Side-chain edits to a minibinder against a NADAR domain-containing protein

A leucine on a loop of the target, a NADAR domain-containing protein, meets four side chains from one helix of a 67-residue minibinder. All structures here are predicted, and every effect on binding is computed from them rather than measured.

Target sequence: MSETINFYNLDKPYGYFSNFARYPIDINGKTWATSEHYFQAQKFPETPHEEEIRQAKSPRQAADMGRDRSRPLRPDWEAVKDDVMREALYAKFTQHPDLKEKLLATDDAVLVEHTRNDSYWGDGGDGSGRNMLGKLLMELRDRIRNEVAGTE

Starting binder: QFTPLELKQIKEYEDYLLEDLPQEVKKEFARRWKKAPPAKDLETAKKVQMKLMEEAFEEWYDRKYDQ

That leucine is target Leu10, and binder Phe57, Trp60, Tyr61 and Lys64 gather around it from helix 3. Each variant is built on the best design so far and compared with it.

Variant 1. D20E lengthens a binder loop aspartate that grazes target Tyr8, Asn9, His114 and Thr115, while K27Q replaces a helix 2 lysine with no lasting target contact. Adding these edits should make binding far weaker. No reliable bound arrangement emerges, so contacts cannot explain the loss.

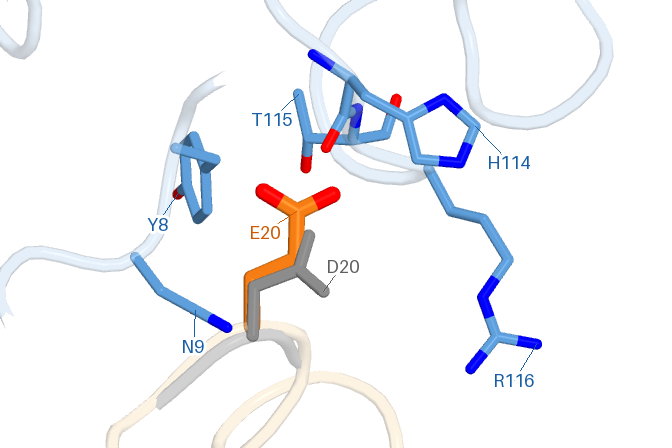
D20E laid onto the earlier pose, with the old side chain gray, the new one orange, and target residues including Tyr8 and Thr115 blue. Here and below, any dashes link polar atoms that lie close in one sampled model; the discussion ignores those that don't recur across predictions.

Variant 2. D20P changes the same aspartate, and E58D shortens a helix 3 glutamate that rests on target Ser58 and hydrogen-bonds to Gln61. With both, the binder is predicted to hold the target less firmly. Pro20 lies against target Tyr8, and Asp58 bonds to target Ser58. Binder Glu19 loses its salt bridge to target Arg116 and its contact with Asn117, perhaps because proline constrains the loop.

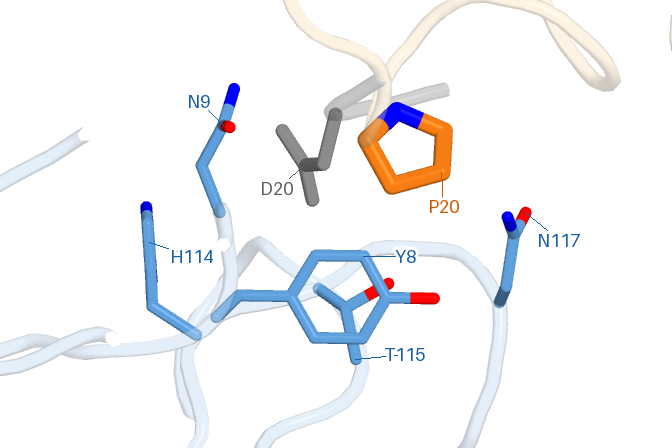
D20P beside target Tyr8, Thr115 and Asn117.

Variant 3. P22K replaces a loop proline lying against target Asp11, and K64Y replaces a lysine that touches target Leu10 and hydrogen-bonds to its backbone. The pair greatly impairs predicted binding. The complex is too uncertain to show which edit is responsible.

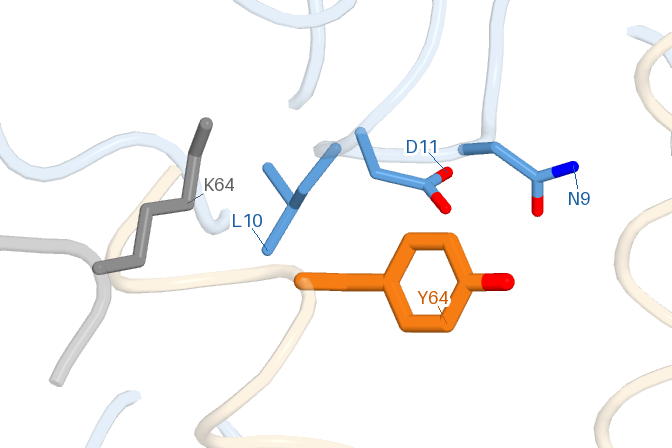
K64Y laid onto the earlier pose near target Asn9, Leu10 and Asp11.

Variant 4. D20H puts a ring at the lightly engaged loop position, while M50N replaces a helix 3 methionine that brushes target Asp64. Together they should weaken binding sharply. The binder has no dependable placement, leaving the cause open.

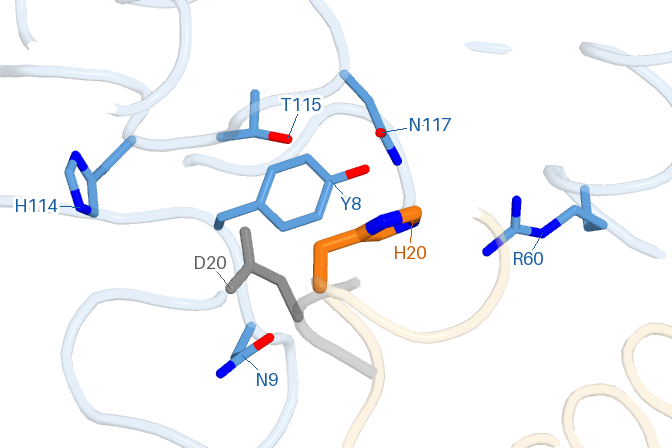
D20H overlaid on the earlier pose among target Tyr8, His114 and Thr115.

Variant 5. M50K changes that same methionine, and M53A trims another on helix 3 that leans on target Arg60. With these edits, the binder is expected to grip more firmly, and both are carried forward. Lys50 only grazes target Asp64, as Ala53 does Arg60, but binder Glu54 gains a hydrogen bond to target Gln61. Less bulk and a positive charge near Asp64 may help the helix settle, though neither edit is tested alone.

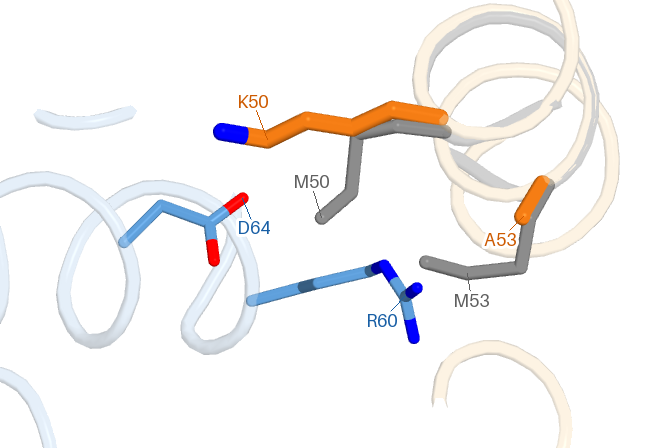
M53A and M50K opposite target Arg60 and Asp64.

Variant 6. D20T replaces the loop aspartate, now hydrogen-bonded to target Thr115, and K50N removes the lysine near target Asp64. Modelled binding suffers badly, and no trustworthy complex results. Asn50 also appears in variant 4, which makes it suspect, but position 20 changes both times.

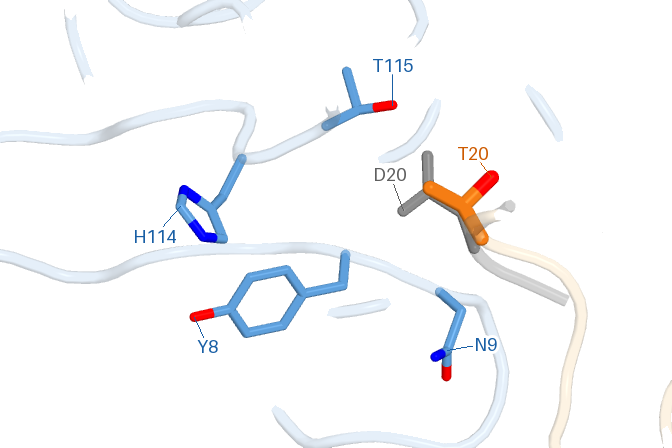
D20T placed on the earlier pose near target Tyr8 and Thr115.

Variant 7. Y16L replaces a helix 1 tyrosine resting on target Asn117. Y65F removes the hydroxyl from a helix 3 tyrosine that covers target Ala21 and Arg22 and bonds to the latter's backbone. These edits should make binding much weaker. Both positions keep the hydrogen bonds made by their own backbones, but Leu16 shifts onto target Arg116, and Phe65 loses the Ala21 contact and the bond to Arg22's backbone. Binder Leu17, Glu19 and Asp20 also lose contacts. These losses apparently outweigh a new salt bridge from binder Lys50 to target Asp64.

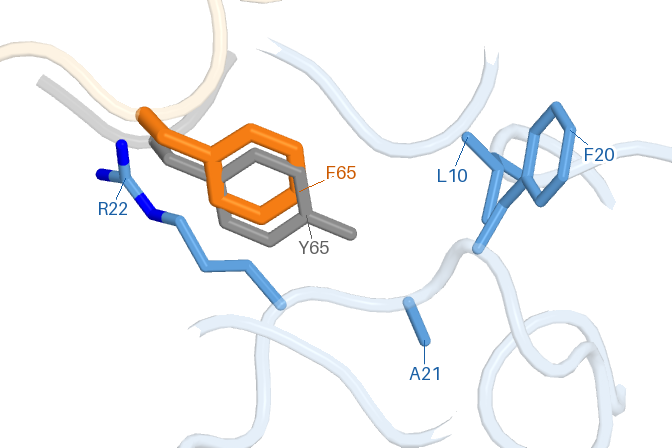
Y65F beside target Ala21 and Arg22.

Variant 8. E58H replaces a glutamate that now pairs with target Lys57 and hydrogen-bonds to Ser58 and Gln61. Y61V shrinks a tyrosine that sits among target Leu10, Arg22 and Pro59 and bonds to the Phe20 backbone. With both, the predicted hold is far looser. The new contacts are uncertain, but valine has neither the reach nor the hydroxyl of tyrosine, a plausible cause.

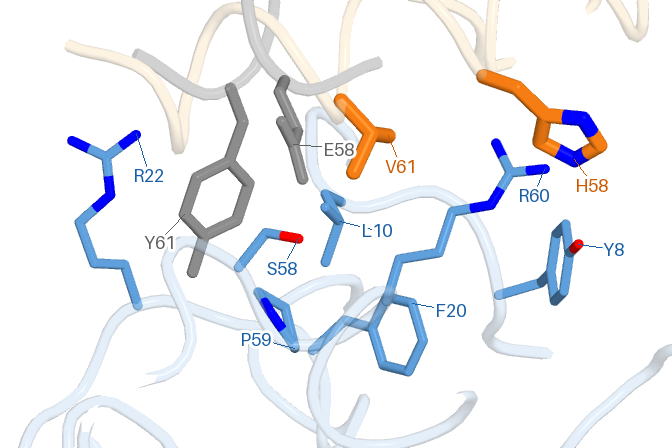
Y61V and E58H with target Leu10, Phe20, Ser58 and Pro59.

Variant 9. E58D shortens the same glutamate, while Y61E puts an acid in place of the tyrosine between target Leu10 and Pro59. The combination severely impairs computed binding and yields no credible pose. A carboxylate probably suits this spot poorly, since it can neither pack like a ring nor donate a hydrogen bond.

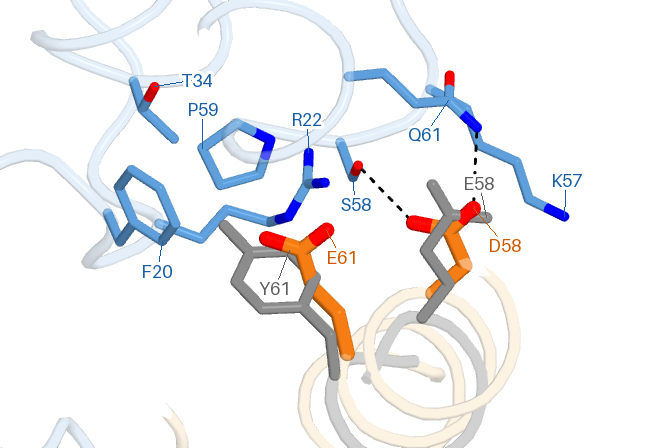
Y61E and E58D near target Phe20, Arg22, Ser58 and Gln61.

Variant 10. F57L replaces the ring lodged among target Leu10, Phe20 and Arg60, and Y65F removes the hydroxyl beside target Arg22. Adding them should weaken binding greatly. The pose is unreliable, though reduced packing and a missing hydrogen bond could both contribute.

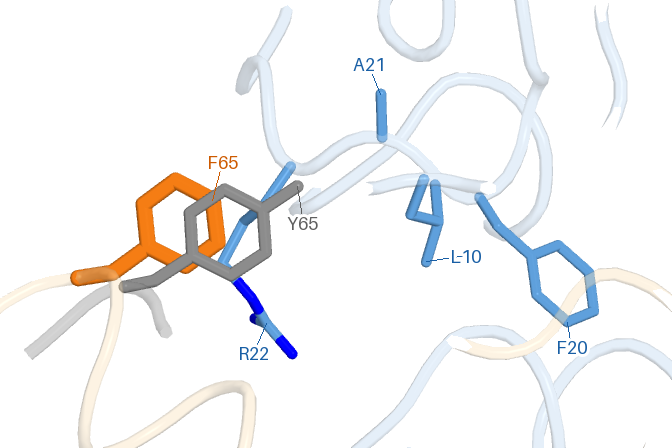
Y65F with target Leu10, Phe20, Ala21 and Arg22.

Variant 11. E54N replaces a helix 3 glutamate bonded to target Gln61, and E58D shortens the one reaching target Lys57, Ser58 and Gln61. With this pair, the binder is predicted to hold more firmly, and both edits stay. Asn54 hydrogen-bonds to target Arg60 and Asp64, while Asp58 keeps the Ser58 and Gln61 bonds but gives up the salt bridge. A neutral amide can partner both a base and an acid, and may relieve repulsion from Asp64. E58D also occurs in two losing variants, so its share is unclear.

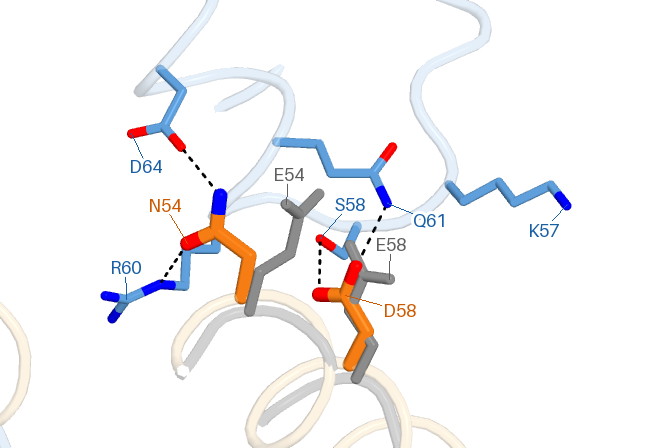
E58D and E54N facing target Ser58, Arg60, Gln61 and Asp64.

Variant 12. D20S shrinks the loop aspartate, which now touches target Tyr8 and bonds to Thr115, while K64Y replaces the lysine against target Leu10. These edits improve predicted binding and join the best design so far. Ser20 stays against Tyr8, and Tyr64 bonds to the Leu10 backbone and rests on target Asp11. A small residue may fit the loop comfortably while the ring adds surface. Since Tyr64 is acceptable here, P22K becomes the likelier problem in variant 3.

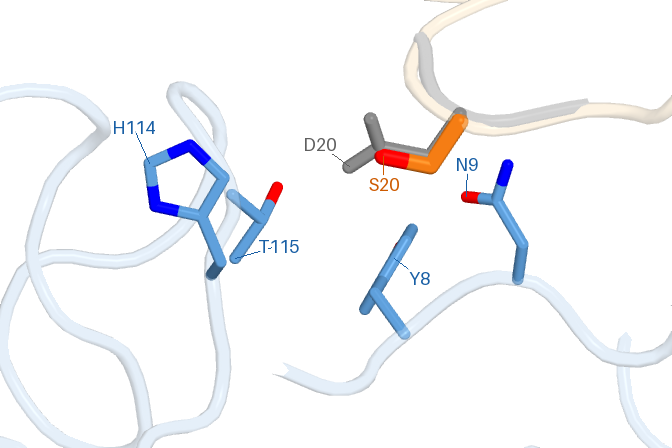
D20S near target Tyr8, Asn9, His114 and Thr115.

Variant 13. F57M replaces the ring touching target Leu10, Phe20 and Arg60, and D58N neutralizes the aspartate bonded to target Ser58 and Gln61. The two should make binding weaker. Binder Met57 retains only Arg60, and Asn58 only Ser58. A flexible chain seems unable to span the surface that the ring covers, and the lost Gln61 bond may add to the cost.

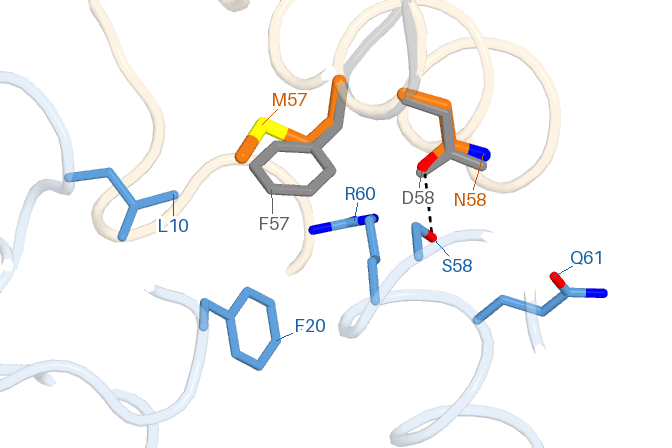
F57M and D58N with target Leu10, Phe20, Ser58, Arg60 and Gln61.

Variant 14. P22Y replaces the proline on target Asp11, and N54W replaces the amide linking target Arg60 and Asp64. With these, the modelled binder holds far less firmly and has no convincing placement. Tryptophan may crowd a polar patch, while losing proline may loosen the loop, consistent with variant 3.

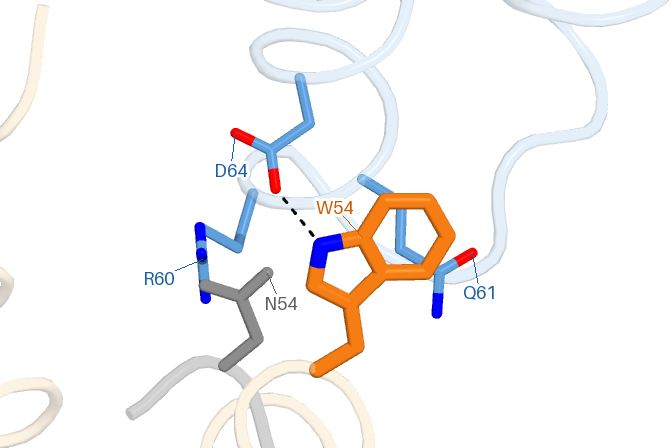
N54W beside target Arg60, Gln61 and Asp64.

Variant 15. Y61E replaces the tyrosine bonded to the target Phe20 backbone, and Y64L replaces the one meeting target Leu10 and Asp11. Expected binding falls steeply. No dependable contacts can be read, but removing two rings probably strips much of the cover from this target surface.

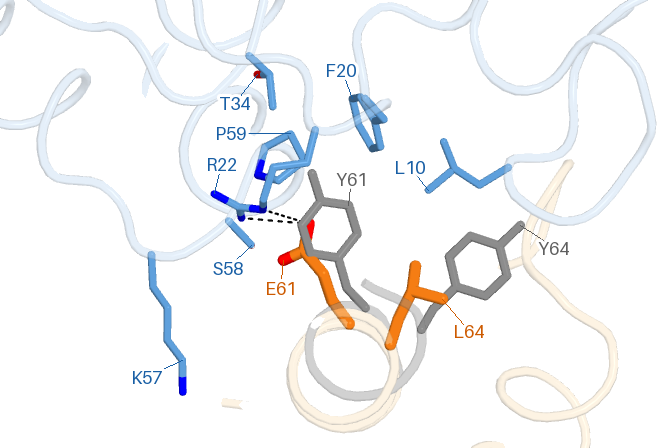
Y61E and Y64L with target Leu10, Phe20, Arg22 and Pro59.

Variant 16. F57L and Y61E replace two rings that both contact target Leu10 and Phe20. Adding these edits should make binding far weaker. The complex is again uncertain, but every variant that alters either ring fares worse, suggesting that they form the core of the interface.

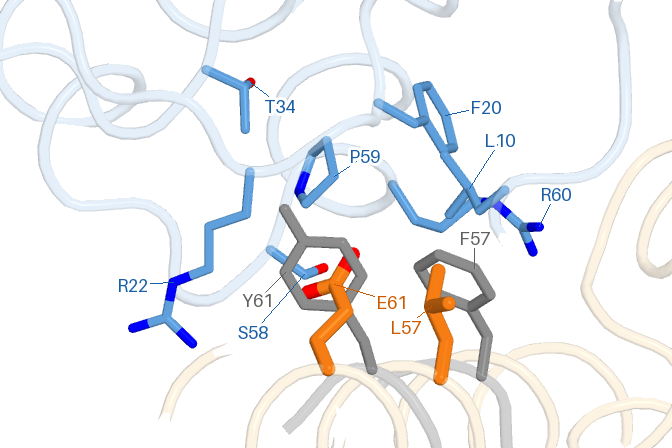
Y61E and F57L near target Leu10, Phe20, Pro59 and Arg60.

The best design overall is variant 12, which carries D20S, M50K, M53A, E54N, E58D and K64Y. It is predicted to bind far better than the start, with a confidently modelled interface.

Final binder: QFTPLELKQIKEYEDYLLESLPQEVKKEFARRWKKAPPAKDLETAKKVQKKLANEAFDEWYDRYYDQ

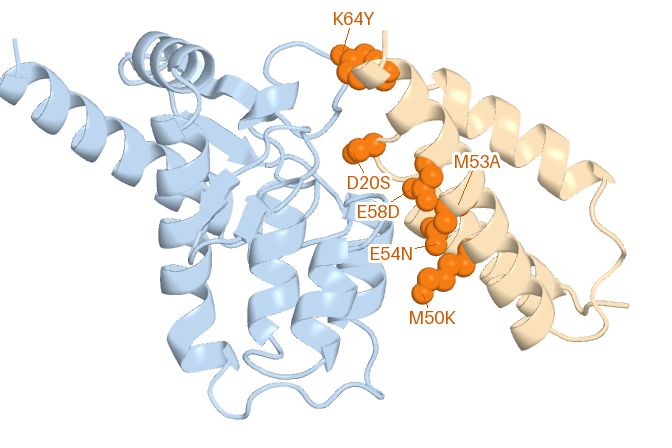
The final complex, with the target pale blue, the binder pale orange and the side chains that differ from the start as orange spheres.

For this target, the predictions favor an aromatic face on binder helix 3. Phe57, Trp60, Tyr61 and Tyr64 surround target Leu10, while binder Tyr65 and Asp66 engage target Arg22. Tyrosine appears to suit positions 61 and 65 because it both packs and hydrogen-bonds to the target backbone. Opposite the target helix, the preferred binder combination is lysine at 50, alanine at 53, a neutral amide at 54 and a short acid at 58.

On binder helix 1 and the following loop, the models favor Tyr16 against target Asn117, Glu19 paired with target Arg116, a small serine at 20 and proline at 22. They argue against losing the rings at 57 and 61, dropping the hydroxyl at 65, or adding bulk at 20 or 54. Because the edits come in pairs, each preference for a single position remains an inference.